Shaping a nanobody loop against an enterochelin esterase

An exposed beta strand poses two chemical problems for a binder. Its backbone offers hydrogen bonds only to a partner that lines up with it, and the side chains around it, a mixture of greasy, aromatic and charged groups, need neighbors of suitable shape. The site considered here, on enterochelin esterase from Chitinophaga, has such a strand with helices nearby. The binder is a nanobody, a single antibody domain. The structures and outcomes described are all computed predictions of binding, not measurements.

The target sequence, which may be one domain of the enzyme, is: MVRNDFVYAPQLDREVVLDIYQYSDLPRVLLLVNDGQELRKMQISSLLDNIQLPVVIVGIHAGPRRLQEYGVAGHPDFQGNGAEADRYAAFITNTLLPLYPQWKHLRLGIAGFSLGGLSALDIVWRHADLFSFAGVCSGSLWWRDVPLGPGYSDEQHRIIHRIIAEDEFKPGLQFFFECGTEDETADRNGNGVIDAIDDTQDLIKILASKGYSDITYYEIPGGRHDMATWEVALQRMLRLPYFAGG

The starting nanobody is: QVQLQESGGGLVQAGGSLRLSCAASGNISSILAMGWYRQAPGKERELVASIYSNGRTNYADSVKGRFTISRDNAKNTVYLQMNSLKPEDTAVYYCAASAIRILEPGVLPVGLATYWGQGTQVTVSS

Modelled complex:
Amino acid sequence: MVRNDFVYAPQLDREVVLDIYQYSDLPRVLLLVNDGQELRKMQISSLLDNIQLPVVIVGIHAGPRRLQEYGVAGHPDFQGNGAEADRYAAFITNTLLPLYPQWKHLRLGIAGFSLGGLSALDIVWRHADLFSFAGVCSGSLWWRDVPLGPGYSDEQHRIIHRIIAEDEFKPGLQFFFECGTEDETADRNGNGVIDAIDDTQDLIKILASKGYSDITYYEIPGGRHDMATWEVALQRMLRLPYFAGG
Amino acid sequence: QVQLQESGGGLVQAGGSLRLSCAASGNISSILAMGWYRQAPGKERELVASIYSNGRTNYADSVKGRFTISRDNAKNTVYLQMNSLKPEDTAVYYCAASAIRILEPGVLPVGLATYWGQGTQVTVSS
């Protein structure tokens, strides 16, 4: 069953549209999905109904300030984007989740696409006491506080890579990463691998070196920075053991 | 931790054959894929062949039909049978393994190989 809720978010000073997908009477997982307006266009309802996944999916619609509300909390990019990312995280933790106490016992994850993927990863990492899963499709992992040029290096200026590399190990986290092979063809270091793939694989190596063993990577041949690719990625993500109730 | 030990390299004439072995030890239950990579002097390390825990194999185009990757689960050893060798196959050959779950497995990307052997030299004389 799919239903719509409307929630005033004091942290965002706006109304937030929620699409709630639930086809199992005995859910074990709550998955928040950024860019709920894009998720609405996908055909996930038939998948969820057919396989009766023990999951509640909440598509959180982005607002007009999406470029400010997504990102890495406390770390705007070099253009000042993402300056409200802490407010979006606070909306989730202090307003959204308390409105649904019937779900408080569920395992909790966040997924997203592009900038919404970066935001999902940041929120999960920053709130690892609440969340156990991050789904990152075509994540904007390039997120940097220095513009490209002579003073830039991948090693120092990719904000989320640095934060995760420097932070303590956080137990109980599982990760899903997806990249399309035709996903924005830029190649900053000239190594023949597109930035989306390089940035993602670099982060996976950081996570693996910290001791995370529940990391899944999906590289989609011919996949692009688009909803059709992300629908494929999401359907495969939902088949992971994390969502089977185990 | 996983340790990988290659063996079987050496000098061979063009048209000849070699079989490389890679023995895995340590926490081998964490390994989800293994592969062979090679690096010629001055060149980047490139995939040669990979084998996943479900038995699926993948090959670089330059070696298809000449090289075969296989696994002996009882010995925790992966083999690379190299036939019809060419001077262009001259390289250090590295065994690698990954603990990353890779969906819809194609080749094993270099960036996701989490364990590496020390390498074994293969030299093909003309």

Residues are numbered sequentially along each chain, not by an antibody scheme. In the starting model, the nanobody meets the target through its CDR3 loop. Its Arg101 and Leu103 pair their backbones with the target strand at Ile215 and Tyr217. Its Ile100 and Leu112 both touch the target's helical Ile204, and its Glu104 forms a salt bridge with the target's Arg236. Each design below is made from, and compared with, the best design so far.

The first design puts threonine in place of Leu103, a CDR3 residue whose side chain rests against the target's Thr216, Tyr218 and Arg236. The mutation is computed to be strongly unfavorable, and no reliable binding pose emerges. Threonine is shorter, more polar and branched next to the backbone, so it probably cannot cover the surface that leucine does.

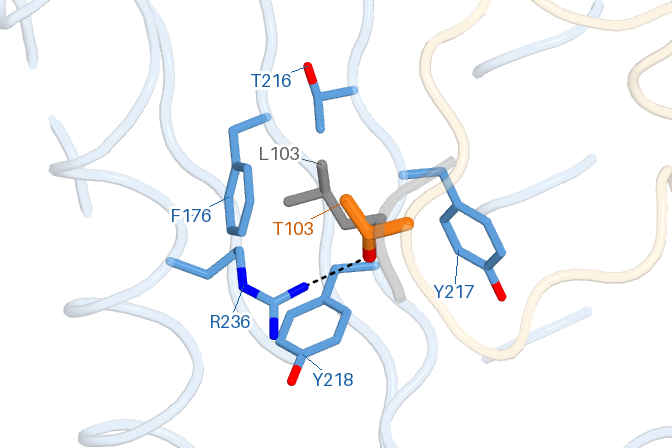
Threonine (new, orange) in place of Leu103 (old, gray), with the target's Phe176, Thr216, Tyr218 and Arg236 in blue. In every panel, a dashed line is a polar contact in that particular model; some don't hold up in repeat predictions, and the text doesn't count them.

Next comes serine in place of Arg101, which makes backbone hydrogen bonds to the target's Ile215 and Tyr217 and lies against Thr216. This is computed to be very unfavorable, leaving the nanobody's position uncertain. Serine can make the same backbone bonds in principle, so the loss suggests that arginine's side chain matters too.

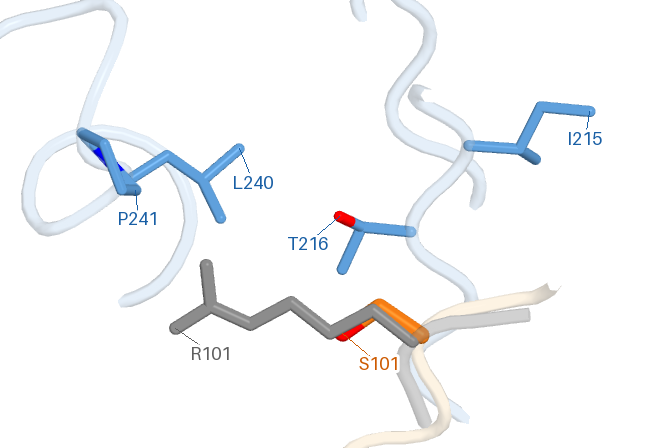
Serine in place of Arg101, near the target's Ile215, Thr216, Leu240 and Pro241.

Further along CDR3, histidine goes in place of Val107, which has no lasting contact with the target. The change is computed to be favorable, and this becomes the best design so far. His107 makes no lasting contact either, so contacts do not explain the gain. An effect on the loop's shape is one possibility.

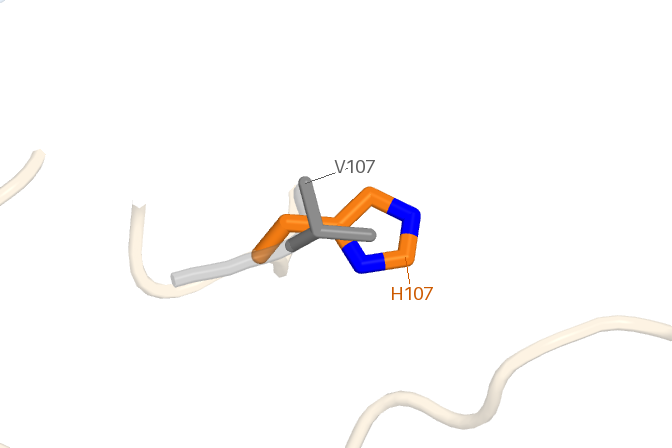
Histidine in place of Val107, with no target residue close enough to draw.

With His107 carried forward, a design combines phenylalanine in place of the strand-pairing Arg101 with leucine in place of Pro105, which touches the target's Pro221. The pair is computed to be highly unfavorable, and the complex cannot be modelled with confidence. Losing arginine's charge or proline's backbone rigidity could be responsible, but this design cannot separate them.

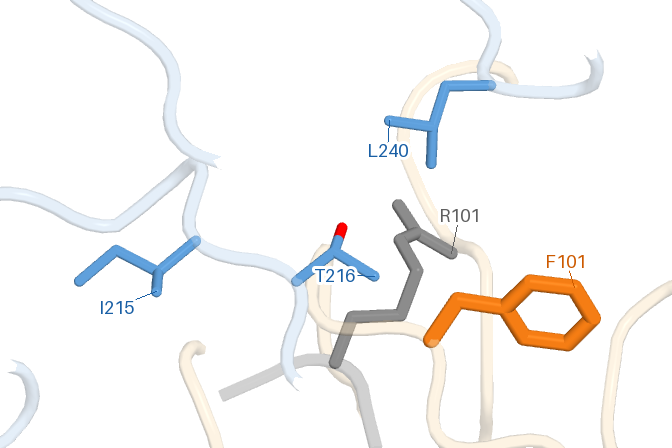
Phenylalanine in place of Arg101, near the target's Ile215, Thr216 and Leu240.

Another design has methionine in place of Ile100, the CDR3 residue nestled against the target's Ile204 and Ile215. It is computed to be unfavorable by a wide margin, with no dependable pose. Methionine is also hydrophobic, but it is unbranched and flexible. Isoleucine's compact shape and preference for an extended backbone may be what this spot needs.

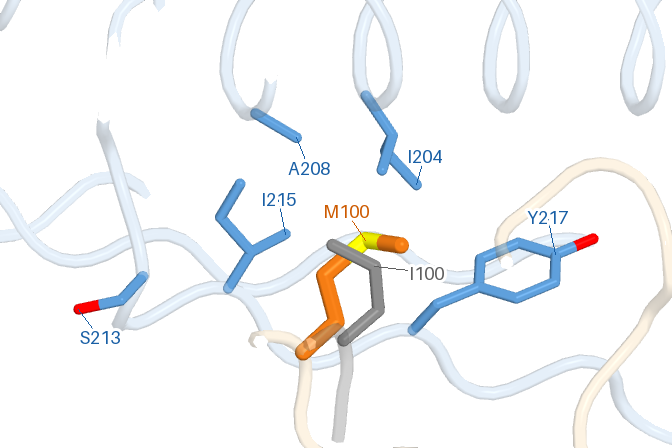
Methionine in place of Ile100, among the target's Ile204, Ala208, Ile215 and Tyr217.

On the far side of the loop, threonine goes in place of Leu112, which contacts the target's Gln201, Ile204 and Tyr217. The result is computed to be strongly unfavorable, and the binding arrangement becomes unclear. Threonine likely falls short of this largely nonpolar patch while bringing a hydroxyl group toward it.

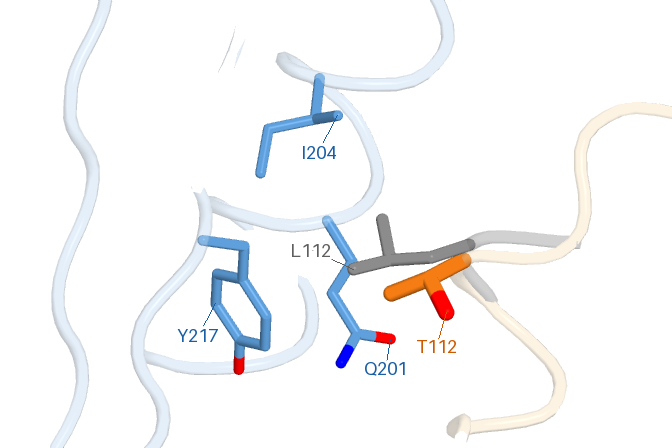
Threonine in place of Leu112, laid onto the earlier design's pose beside the target's Gln201, Ile204 and Tyr217.

That same threonine in place of Leu112 is then joined by lysine in place of Arg101, the residue lying along the target's Thr216. Together they are computed to be very unfavorable, again without a trustworthy pose. Lysine preserves the positive charge, but because Thr112 is so costly alone, little can be learned about it here.

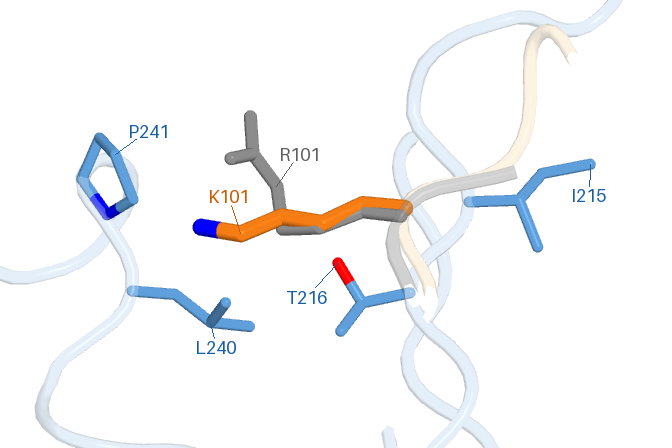
Lysine in place of Arg101, near the target's Ile215, Thr216, Leu240 and Pro241.

Tyrosine in place of Arg101 is the sole mutation in the next design, at the position that bonds to the backbone of the target's Ile215 and Tyr217. It is computed to be heavily unfavorable. Yet Tyr101 keeps those hydrogen bonds and still lies against Thr216, so the contacts do not account for the drop. Bulk alone seems unable to stand in for arginine's long, flexible, charged side chain.

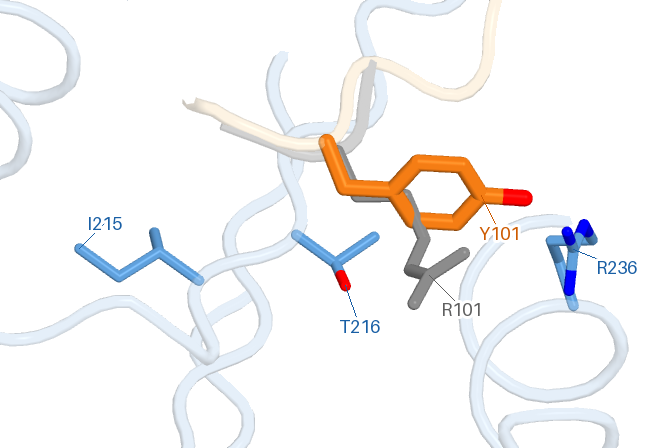
Tyrosine in place of Arg101, near the target's Ile215, Thr216 and Arg236.

Tyrosine is also tried in place of Leu112, against the target's Gln201, Ile204 and Tyr217. Here it is computed to be strongly unfavorable, and the model settles on no clear pose. With smaller threonine and larger tyrosine both faring badly, the patch appears to suit a medium-sized, wholly nonpolar side chain.

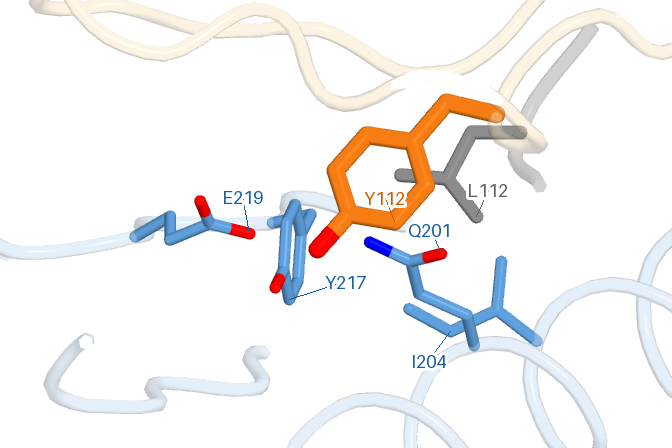
Tyrosine in place of Leu112, laid onto the earlier design's pose near the target's Gln201, Ile204, Tyr217 and Glu219.

The following design has phenylalanine in place of Leu103, by the target's Tyr218, and valine in place of Leu112, by its Ile204. The combination is computed to be far less favorable and yields no convincing complex. Both replacements are hydrophobic, which suggests that shape matters as well as greasiness, although either one could be the cause.

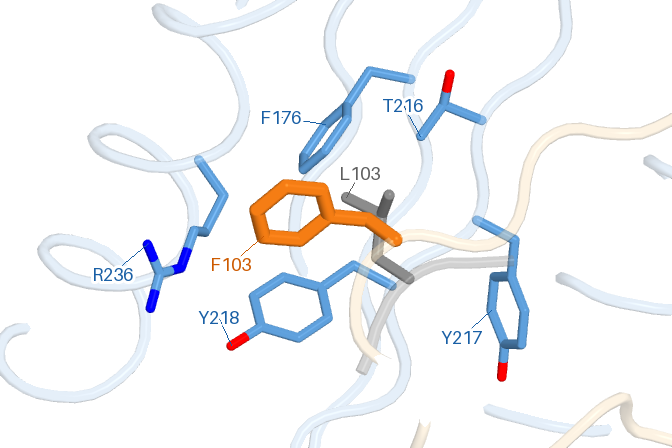
Phenylalanine in place of Leu103, among the target's Phe176, Thr216, Tyr218 and Arg236.

Aspartate in place of Leu103 brings a negative charge to the position that touches the target's Thr216, Tyr218 and positively charged Arg236. This mutation is computed to be very unfavorable, with the pose left in doubt. A nearby arginine does not guarantee a useful salt bridge. Leucine probably shields nonpolar surface here, whereas aspartate would have to shed water to sit against it.

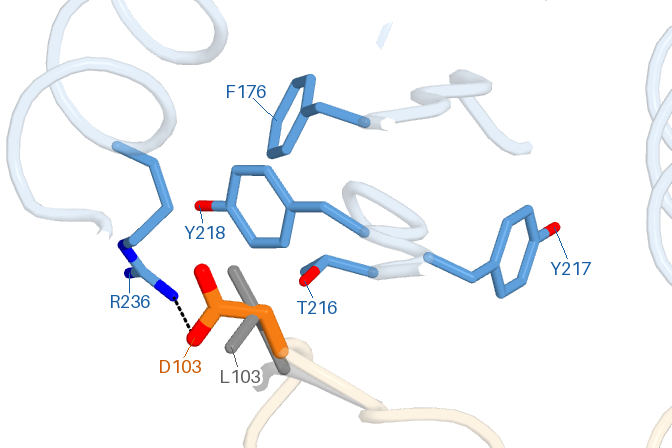
Aspartate in place of Leu103, among the target's Phe176, Thr216, Tyr218 and Arg236.

Near the start of CDR3, serine goes in place of Ala99, which only grazes the target's Ser213. The mutation is computed to be favorable and joins His107 in the best design so far. Ser99 still just brushes Ser213, but the nanobody's Arg101 gains a hydrogen bond to the target's Thr216. The benefit may therefore be indirect, through a small adjustment of the loop.

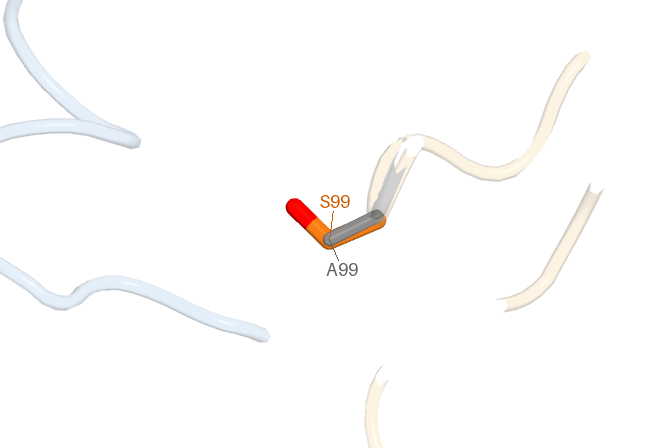
Serine in place of Ala99, with no target residue near enough to show.

On this background, lysine in place of Arg101, now hydrogen bonded to the target's Thr216, is paired with phenylalanine in place of Leu112, beside its Gln201, Ile204 and Tyr217. The design is computed to be strongly unfavorable. Phe112 keeps leucine's partners. Lys101 keeps the strand pairing but loses the bond to Thr216 and sits close to the like-charged Arg236 of the target.

The rest of the loop shifts as well. Glu104 gains contact with the target's Tyr218 and a backbone bond to Glu219, Pro105 moves from Pro221 to Glu219, and Pro109 leaves Gln201. Charge repulsion or displacement by the larger ring could each contribute, and the new contacts evidently do not compensate.

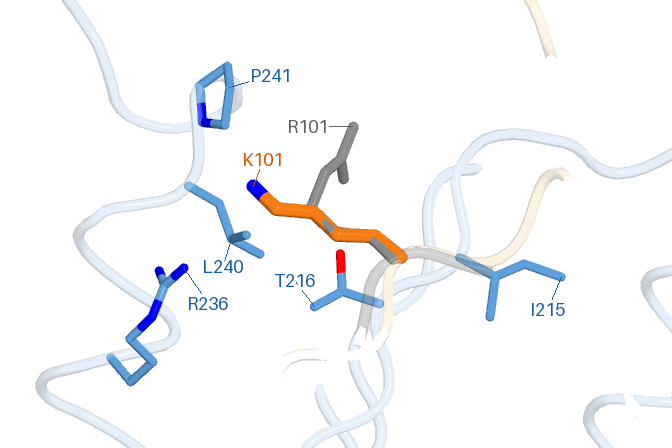
Lysine in place of Arg101, near the target's Ile215, Thr216, Arg236 and Leu240.

In CDR2, one design has phenylalanine in place of Tyr52 and serine in place of Asn54, positions that make no persistent contact with the target. The pair is computed to be favorable, and both are carried into the best design so far. Neither new residue engages the target, so the contacts offer no explanation, and this design alone cannot assign the credit.

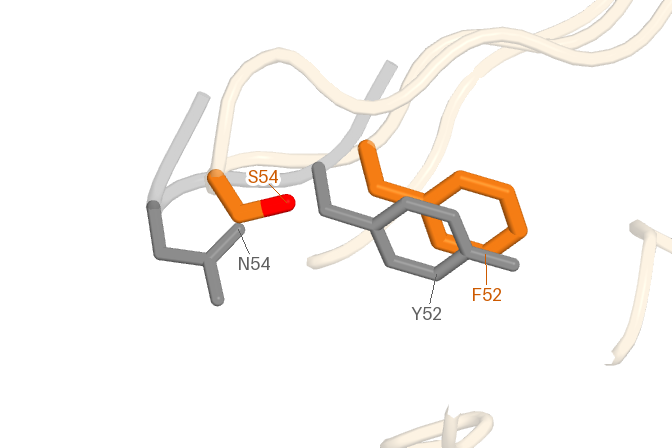
Phenylalanine in place of Tyr52 and serine in place of Asn54, with no target residue within drawing range.

Back in CDR3, asparagine in place of Ser99 is combined with alanine in place of Val110. Ser99 at this stage lightly touches the target's Ala208 and Ser213, and Val110 skims its Lys205. The outcome is computed to be about neutral, and neither mutation is kept. Asn99 retains the light contacts while Ala110 loses its own, suggesting that these peripheral contacts count for little, unless the two effects cancel.

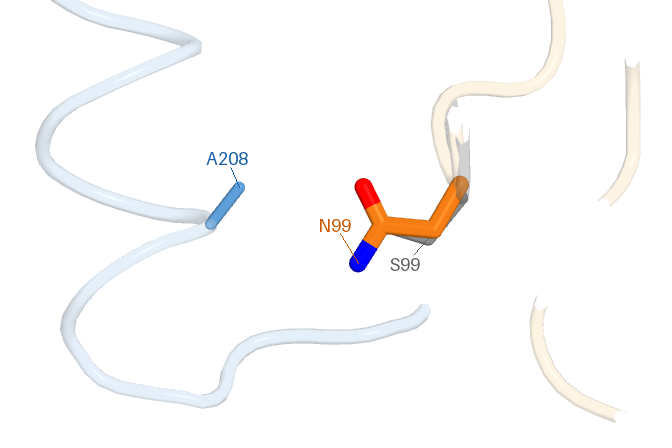
Asparagine in place of Ser99, near the target's Ala208.

Serine in place of Arg101 returns on the current background, where arginine pairs with the target's Ile215 and Tyr217 and touches Thr216, though without the extra hydrogen bond. It is computed to be unfavorable, but less severely than before. This time the pose holds, and Ser101 keeps the same contacts. The accumulated mutations may make the loop more tolerant, while arginine still appears to supply something that the contacts do not reveal.

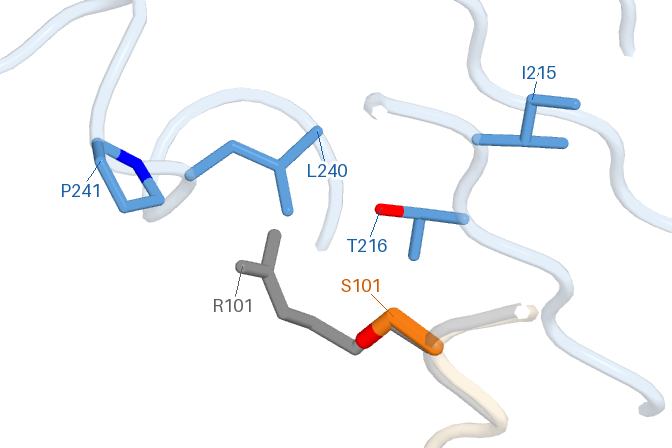
Serine in place of Arg101 on the later background, near the target's Ile215, Thr216, Leu240 and Pro241.

Asparagine in place of Ser54 restores the original residue at a CDR2 position that stays clear of the target. The reversal is computed to make essentially no difference, so Ser54 remains. Asn54 makes no lasting contact either. Since this design keeps Phe52, the earlier CDR2 gain most likely comes from that mutation.

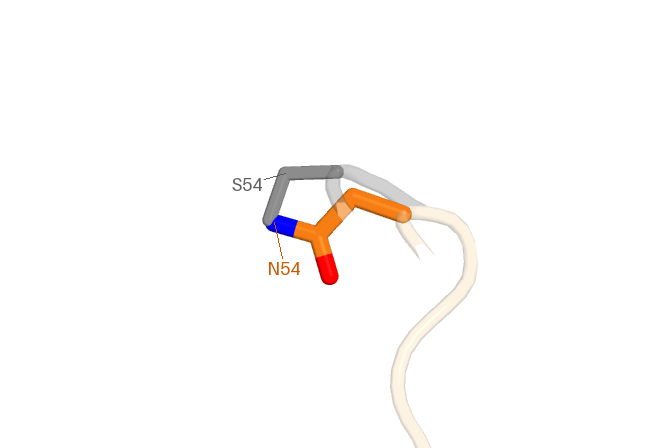
Asparagine in place of Ser54, with no target residue close enough to appear.

The best design overall carries Phe52, Ser54, Ser99 and His107. It is computed to be far more favorable than the start, and its interface is predicted with confidence.

Its sequence is: QVQLQESGGGLVQAGGSLRLSCAASGNISSILAMGWYRQAPGKERELVASIFSSGRTNYADSVKGRFTISRDNAKNTVYLQMNSLKPEDTAVYYCAASSIRILEPGHLPVGLATYWGQGTQVTVSS

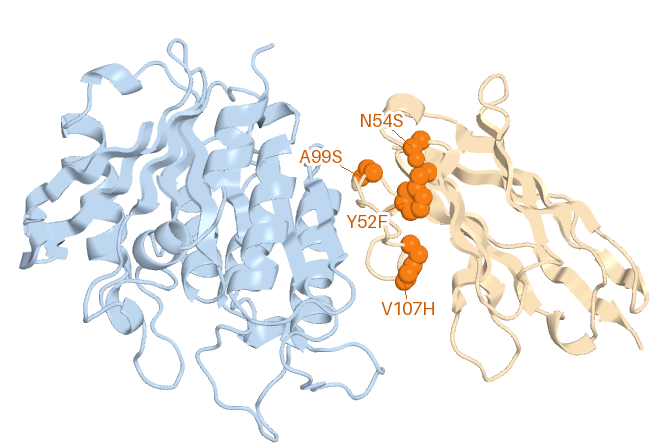
The whole final complex, with the target in pale blue, the nanobody in pale orange and the side chains that differ from the start as orange spheres.

For this target, the predictions favor a CDR3 that pairs with the strand at Ile215 and Tyr217 through nanobody positions 101 and 103, flanked by closely fitting aliphatic side chains. They favor isoleucine at 100 against the target's Ile204 and Ile215, leucine at 103 against Thr216, Tyr218 and Arg236, and leucine at 112 against Gln201, Ile204 and Tyr217. Arginine is preferred at 101, even over residues that keep its backbone bonds. The nanobody's Pro105 and Pro109 add contacts with the target's Pro221 and Gln201, while the starting salt bridge from Glu104 is absent from the final model.

The predictions argue against short polar residues at 103 or 112, tyrosine at 101 or 112, serine at 101 and methionine at 100. They favor leaving this core intact and varying positions that touch the target little or not at all, such as 52, 99 and 107, where the computed gains arise.